# A minibinder for a Bacillota HTH cro/C1-type domain-containing protein

Target sequence: MSTVDKIKDLCISKDITPTELERILGFGKGVIRNWDKVSPTSDKLKRVADYFNVTTDYLLGRSDQSKIVYDEELTEDEKTAVKAFLDTFRKMKKSK

Starting binder sequence: LSKKDKREIQRRIDKRAKERGATTAEEMIEAIFEVAKEFSDEEGKDYLEDPRFLYFLAASAIYRLFPGSNNEKLILYLFLLVMEELYQ

Here is the predicted structure of the unmutated complex.
Amino acid sequence: MSTVDKIKDLCISKDITPTELERILGFGKGVIRNWDKVSPTSDKLKRVADYFNVTTDYLLGRSDQSKIVYDEELTEDEKTAVKAFLDTFRKMKKSK
Amino acid sequence: LSKKDKREIQRRIDKRAKERGATTAEEMIEAIFEVAKEFSDEEGKDYLEDPRFLYFLAASAIYRLFPGSNNEKLILYLFLLVMEELYQ
């Protein structure tokens, strides 16, 4: 997943579009969506990371928060729920 | 996914869970996905590939299983795991 793909997913979690994110952060239109072609400055990347409360390492693909950080912080009940959700999703995906 | 569709899906989930006597995470999540599949079939659209719908399902599960908790991070975590699965 690219940095832009990750930001698109994060936008979904907040019910906003990438264009709305650019406006919220005071970026020019298309700035974030062009990050597949033109690397972001560290300041702009940090502002995006701070807005979503994720790390810049996550946005850059240097850290898999989904596998490392959250697993270490989850209760056993939360781990069970996450596993059950993923297992059921995989099962539905296969039966298509 | 309209606000009315979300309310209807939530109503169906609660009804299905009650009918099945769902008490575990596995049982609740199965009820959620059964309703999701039915709704997707009725609409003629593969909602299980739609990120907005997948976020809605993740939130639906976590709010029911962990009521009264601050769930925003857990919902986001689960959603991002599901998106990694979808994009493989």
């Amino acid at each position: 997943m690219s940095t832009v793909d990750k930001i698109k997913d994060l936008c979904i979690s907040k019910d906003i579009t990438p264009t709305e994110l650019e406006r919220i952060l005071g970026f020019g239109k298309g700035v974030i969506r062009n990050w597949d072609k033109v690397s972001p400055t560290s300041d702009k990347l940090k502002r995006v990371a701070d807005y979503f409360n994720v790390t810049t390492d996550y946005l850059l693909g240097r850290s898999d928060q989904s596998k490392i950080v959250y697993d270490e912080e989850l209760t056993e009940d939360e781990k069970t729920a996450v596993k059950a959700f993923l297992d059921t999703f995989r099962k539905m995906k296969k039966s298509k | 996914l309209s606000k009315k569709d979300k309310r209807e899906i939530q109503r169906r989930i609660d009804k299905r869970a009650k009918e099945r006597g769902a008490t575990t995470a596995e049982e609740m999540i199965e009820a959620i996905f059964e309703v999701a599949k039915e709704f997707s079939d009725e609409e003629g659209k593969d909602y299980l590939e739609d990120p907005r719908f997948l976020y809605f399902l993740a939130a639906s599960a976590i709010y029911r299983l962990f009521p009264g908790s601050n769930n925003e991070k857990l919902i986001l975590y689960l959603f991002l795991l599901v998106m990694e699965e979808l994009y493989q």

The target is an HTH cro/C1-type domain-containing protein from Bacillota, or possibly one domain of it. The 88-residue binder uses helices 2, 3 and 4 to surround a target helix bearing A81, V82, F85, L86, F89 and M92. This hydrophobic stretch has acidic D77 and E78 at one end and basic R90, K93 and K96 toward the other. Binder helices 3 and 4 also reach a second patch, around target D9, I12, S13 and Y58.

Structures and binding outcomes alike are computational predictions here, with no experimental measurements behind them. Each candidate is built from and compared with the incumbent, the best design so far.

## 1. R52→D and A58→R

R52→D with A58→R, in binder helix 3, is predicted to strongly disfavor binding. No reliable complex emerges, so any explanation is an inference from the old contacts. Aspartate may repel target D15, which R52 pairs with, while arginine at 58 may crowd target F85. The starting design remains the incumbent.

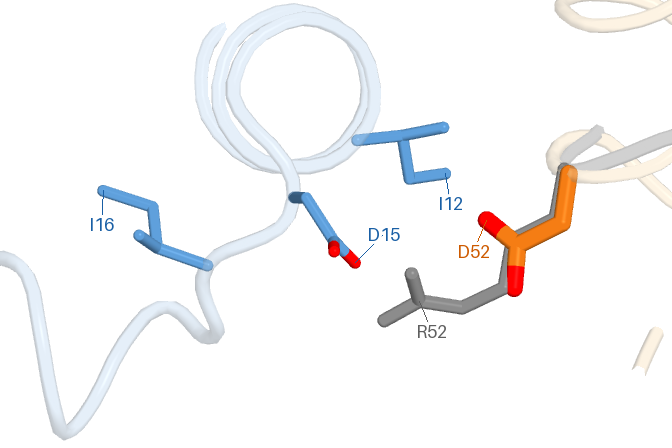
R52→D is laid onto the earlier pose near target I12, D15 and I16, with the old side chain gray, the new one orange and target residues blue. These views use one predicted model apiece and draw its polar contacts as dashes; the text goes by what most predictions agree on, which may be fewer bonds.

## 2. D46→W, E72→D and Y77→G

This candidate is modelled to be about as good a binder as the incumbent, which stays. Loop residue W46 still touches target K96 but cannot form a salt bridge, and position 72 has no lasting contact either way. Glycine gives up Y77's packing against target L74 and V82, perhaps offset by binder L78 reaching target L86.

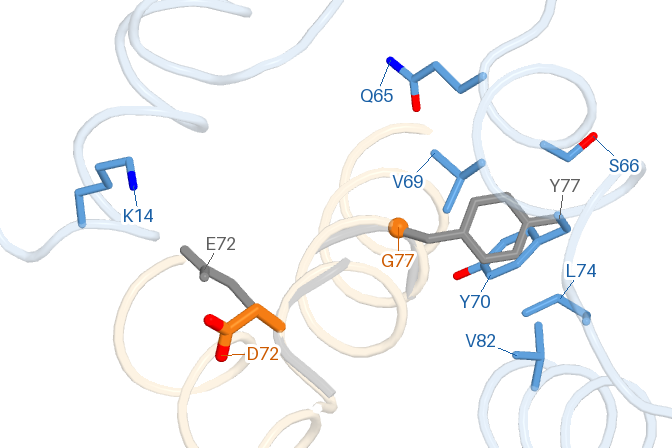
Y77→G and E72→D are shown with target V69, Y70, L74 and V82.

## 3. D46→E and L48→M

The predicted outcome for these loop substitutions is a wash, and neither is kept. Methionine takes over leucine's hydrophobic contact with target M92. E46 loses the salt bridge to target K96, suggesting that this charge pair is dispensable.

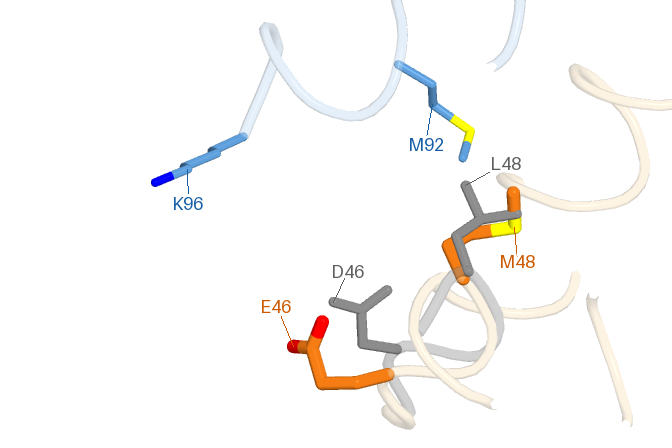
L48→M and D46→E are shown with target M92 and K96.

## 4. E34→H and K73→M

This candidate's affinity is estimated to be close to that of the incumbent, which stays. H34 loses a glancing contact with target M92. In helix 4, M73 settles against target V69 and Y70, where lysine only brushes N53 and Y70, but the added packing brings no evident benefit.

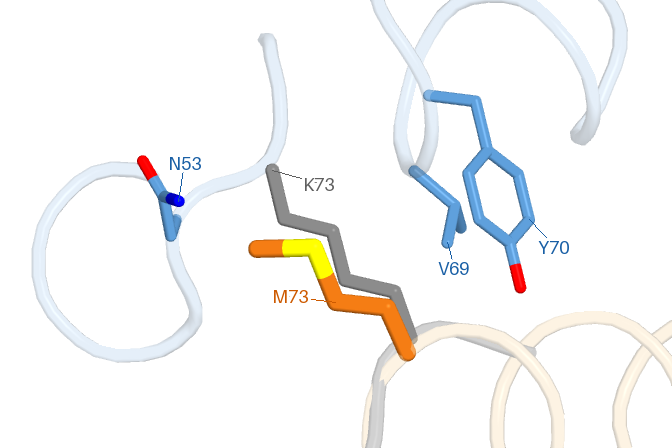
K73→M is shown with target N53, V69 and Y70.

## 5. L65→I and F66→E

L65→I with F66→E has a neutral predicted influence on binding and is not kept. Position 65 still grazes target A81. E66 loses the ring's contact with A81 and brings negative charge beside target D77 and E78. A new salt bridge from binder E49 to target K93 may compensate.

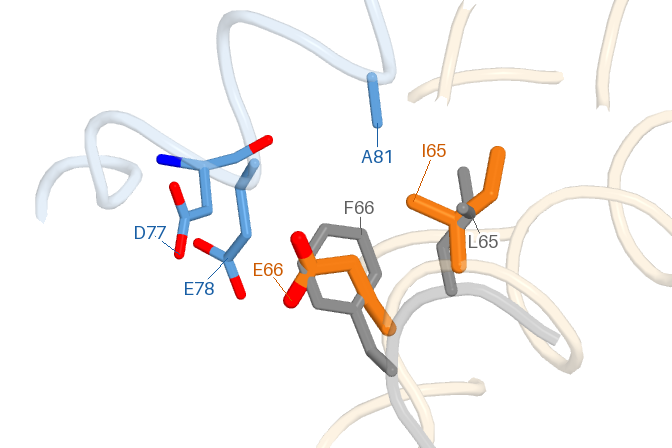
F66→E and L65→I are shown with target D77, E78 and A81.

## 6. A58→P, L81→I and E85→K

This candidate is predicted to be a worse binder than the incumbent and is dropped. K85 replaces a salt bridge to target R90 with a likely repulsion. P58 rests against target F85, but proline may distort helix 3. I81 preserves contact with target L86, making it the least obvious suspect.

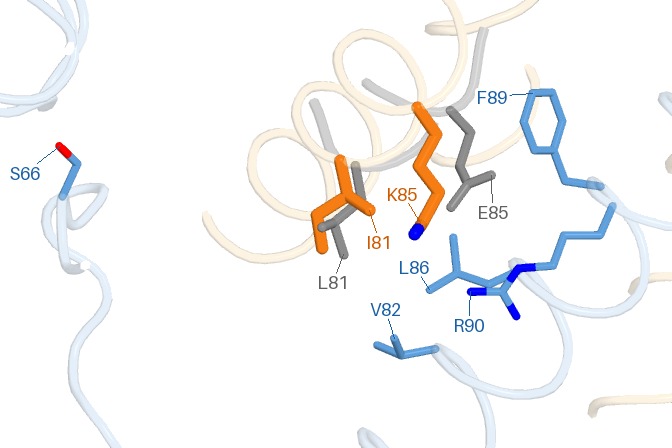
E85→K and L81→I are shown with target V82, L86, F89 and R90.

## 7. K73→Q and Y87→R

Against the incumbent, the computed outcome for this pair is a gain. R87 keeps tyrosine's contact with target M1 and adds a salt bridge to target D9. Q73, like lysine, only skims the surface near target N53. The new charge pair is a plausible cause, though neither substitution is tested alone. Both carry forward.

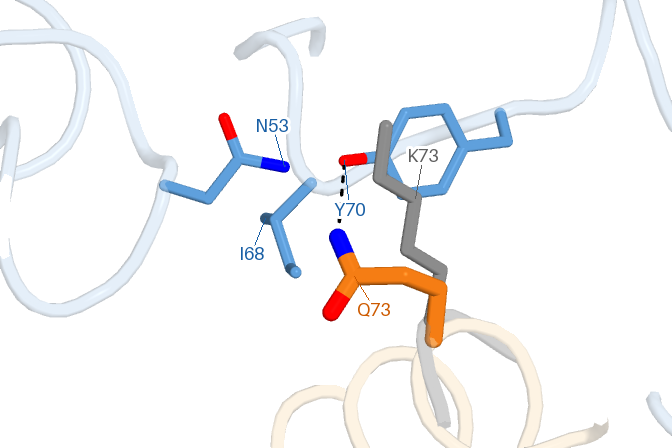
K73→Q is shown with target N53, I68 and Y70.

## 8. I29→A and R52→M

The estimated affinity is similar to that of the incumbent, which stays. In helix 2, alanine retains target T88 but no longer reaches A81, A84 or F85. M52 lies against target I12 as arginine does. New contacts, including binder K37 with target M92, may balance the lost packing.

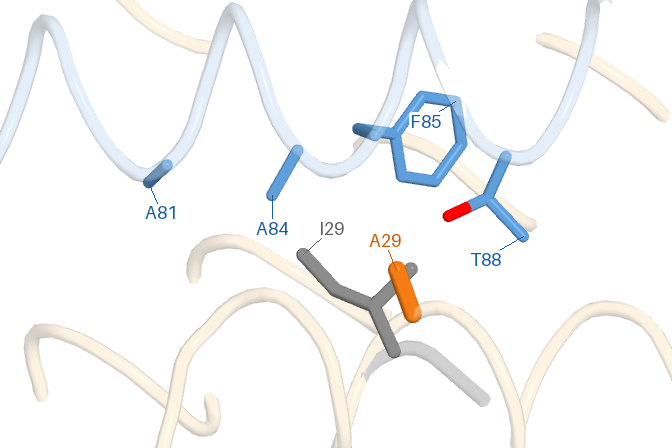
I29→A is shown with target A81, A84, F85 and T88.

## 9. Y77→L and F79→Y

Y77→L with F79→Y, in helix 4, is predicted to favor binding. Position 77 shifts from target L74 and V82 to I68, which binder L81 now also meets. Y79 leaves target I12, keeps D9 and S13, and hydrogen-bonds to the D9 backbone. Either the added hydroxyl or the repacking could be responsible, and both substitutions join the incumbent.

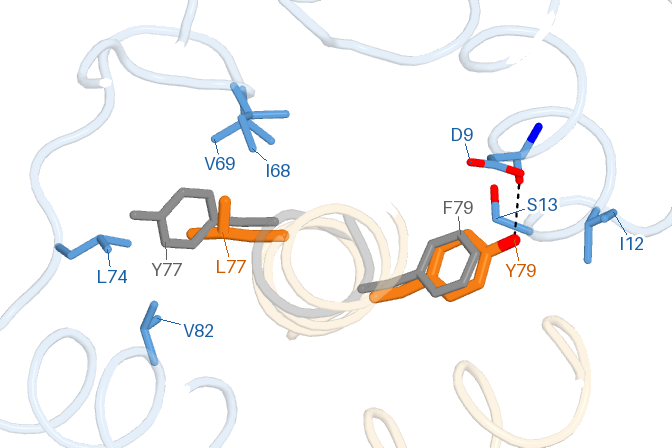
Y77→L and F79→Y are shown with target D9, S13, I68, L74 and V82.

## 10. D5→T and E85→D

This candidate is expected to bind about as well as the incumbent and is not adopted. Binder position 5, in helix 1, has no persistent partner before or after. The shorter D85 exchanges target F89 for L86 while keeping the R90 salt bridge, so either acid appears to serve.

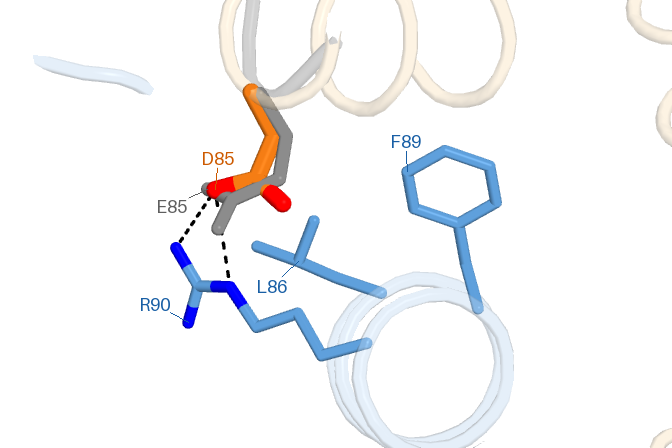
E85→D is shown with target L86, F89 and R90.

## 11. L78→A, L80→I and E85→D

The predicted result of these helix 4 substitutions is a gain over the incumbent, and all carry forward. A78 keeps target F85 but releases V82. I80 keeps target Y58 and trades L10 and I68 for K67. D85 retains the bridge to target R90 and adds contact with L86, while binder Q73 gains a hydrogen bond to the target V69 backbone. Since E85→D appears neutral in candidate 10, repacking around 78 and 80 may be what helps.

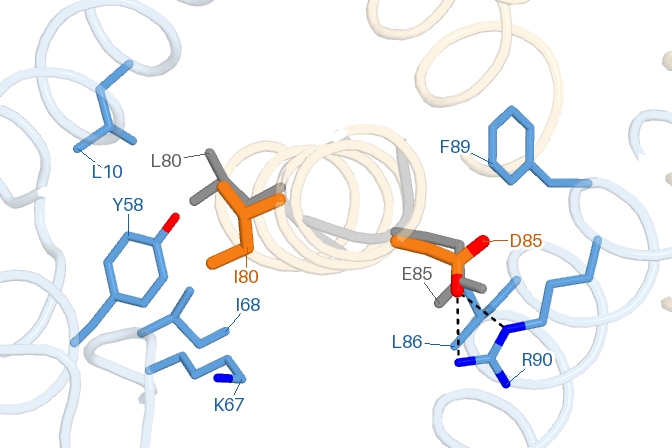
E85→D and L80→I are shown with target Y58, K67, L86, F89 and R90.

## 12. F66→W and E84→I

Affinity is estimated to be lower than that of the incumbent, which stays. W66 meets target D77, E78 and A81 just as phenylalanine does. I84, however, forfeits glutamate's salt bridge to target K67 and its contact with M1. That loss, along with binder Q73's hydrogen bond to target V69, may explain the decline.

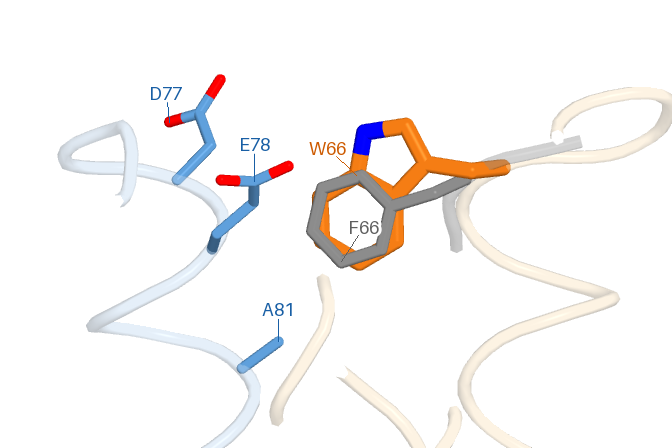
F66→W is shown with target D77, E78 and A81.

## 13. L65→F and I80→Q

L65→F with I80→Q is computed to disfavor binding heavily and is discarded. F65 loses a faint contact with target A81. Q80 hydrogen-bonds to target D9 and Y58 but abandons isoleucine's packing against Y58 and K67, and binder Q73 loses its bonds to the target backbone. The new hydrogen bonds may not repay the cost of removing glutamine from water.

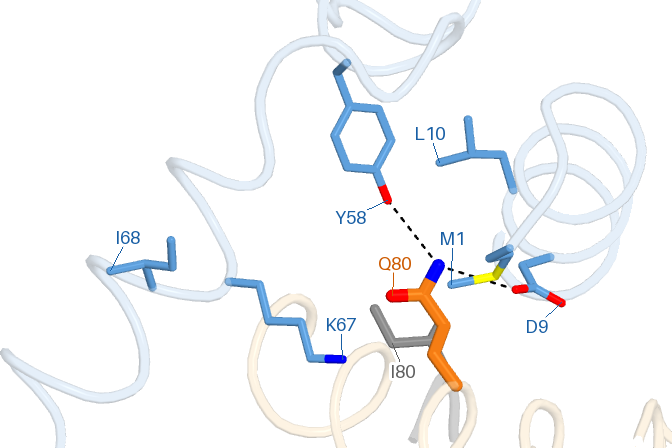
I80→Q is shown with target D9, Y58 and K67.

## 14. E34→A, L54→F and A78→E

This candidate is predicted to be a far worse binder than the incumbent, which stays. It has no trustworthy modelled arrangement, leaving only the old contacts as clues. E78 might bury a charge beside target F85, and the larger F54 might crowd target F89. Binder E34 only grazes target M92, so its loss seems less important.

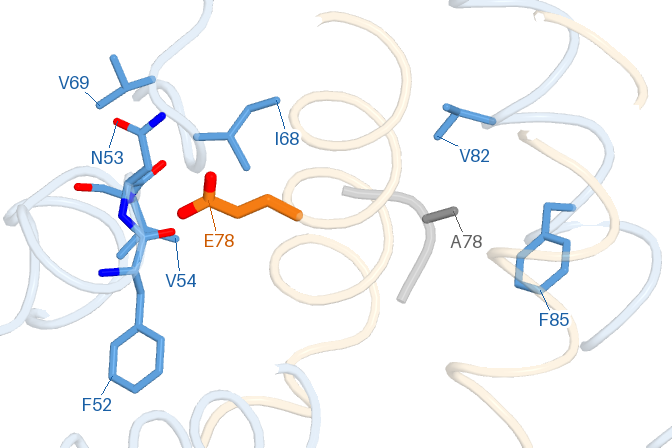
A78→E is laid onto the earlier pose near target F52, I68, V82 and F85.

## 15. E34→I and L86→I

Relative to the incumbent, the modelled outcome is a wash, and neither substitution is kept. Binder position 34 remains at the fringe of target M92. I86 meets target F89 as leucine does, suggesting that this spot accepts either hydrophobic shape.

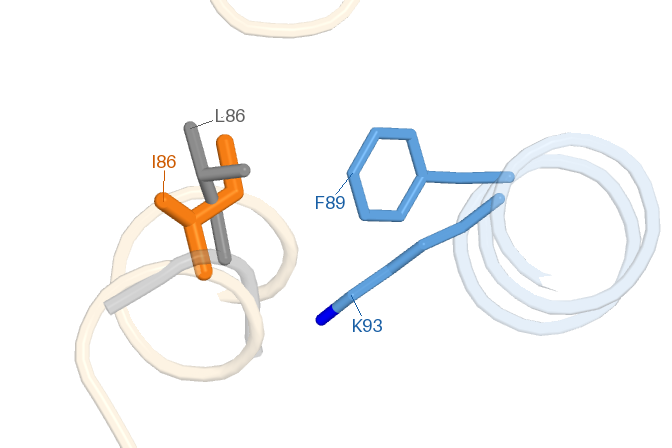
L86→I is shown with target F89 and K93.

## 16. I29→A, K37→E and D85→E

The estimated affinity is near that of the incumbent, which stays. A29 again keeps only target T88. E37 holds on to target M92 and adds a salt bridge to K96, possibly offsetting that loss. E85 reproduces aspartate's contacts, including the bridge to target R90.

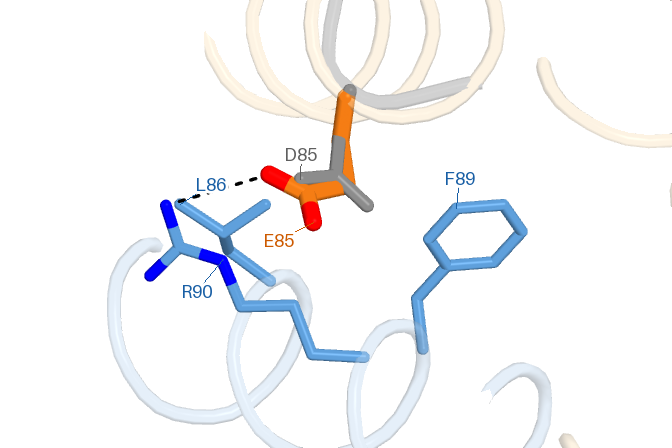
D85→E is shown with target L86, F89 and R90.

## 17. L76→F and D85→P

L76→F with D85→P, in helix 4, is predicted to sharply disfavor binding and is dropped. Position 76 moves from target I68 to D9, L10 and S13. P85 loses contact with target L86, F89 and R90, including the salt bridge. Lacking a backbone NH, proline may also disrupt the helix, although the bulkier F76 could share the blame.

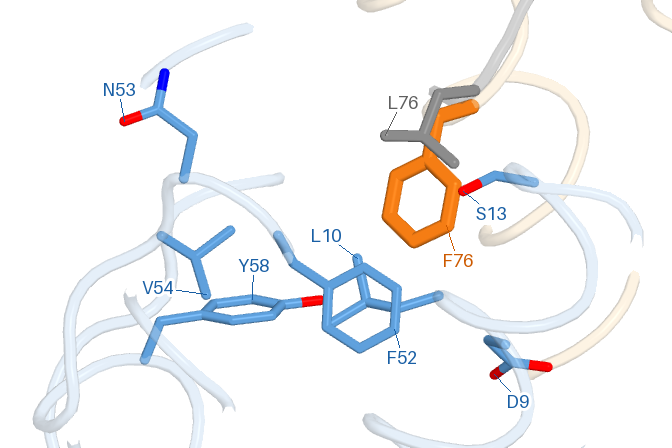
L76→F is shown with target D9, L10, S13 and F52.

## 18. E26→D, L48→E and L86→I

This candidate is expected to be a worse binder than the incumbent, which stays. D26 remains marginal near target A84, and I86 keeps target F89. E48 trades hydrophobic contact with target M92 for a salt bridge to K96. That may be a poor exchange, though binder Q73 also loses its hold on target V69 and Y70.

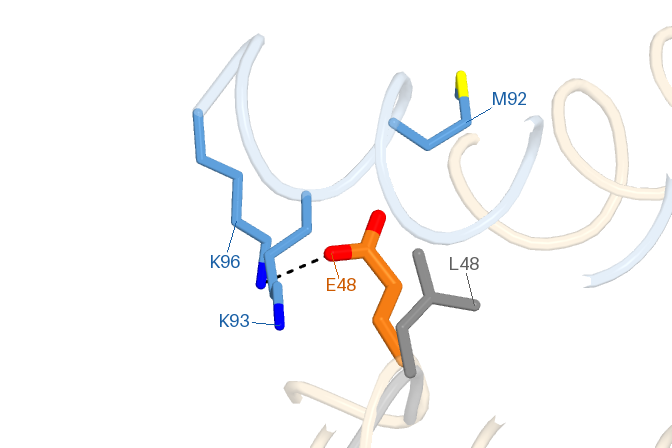
L48→E is shown with target M92, K93 and K96.

## The final design and what the target wants

The best design is candidate 11, which is predicted to bind far better than the start. It carries K73→Q, Y77→L, L78→A, F79→Y, L80→I, E85→D and Y87→R.

Final binder sequence: LSKKDKREIQRRIDKRAKERGATTAEEMIEAIFEVAKEFSDEEGKDYLEDPRFLYFLAASAIYRLFPGSNNEQLILLAYILVMEDLRQ

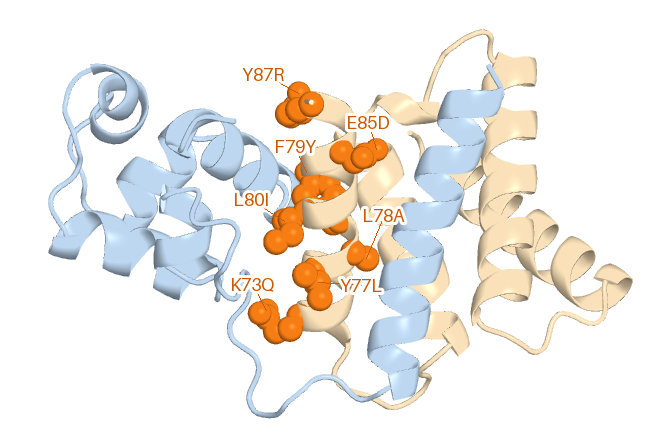
The final complex shows the target in pale blue and the binder in pale orange, with side chains that differ from the start as orange spheres.

The predictions favor a hydrophobic cradle for target F85 and F89, built from binder F33, L54, L57, V82 and L86, with small alanines at 58 and 78. Along helix 4, they favor aliphatic side chains at 76, 77 and 80, facing the target surface around Y58, K67 and I68.

Around this core, the favored design matches polar partners. An acid of either length at binder 85 faces target R90, binder E84 pairs with target K67, and binder R87 with target D9. Binder Y79 and Q73 hydrogen-bond to the target backbone. Binder positions 29, 34 and 46 appear more forgiving.

Because the substitutions come in groups, individual preferences remain inferences. The predictions argue against helical prolines at binder 58 or 85, bulky charged residues beside target F85, like charges facing target D15 or R90, and polar replacements at binder 48 or 80, even when these offer a new salt bridge or hydrogen bond.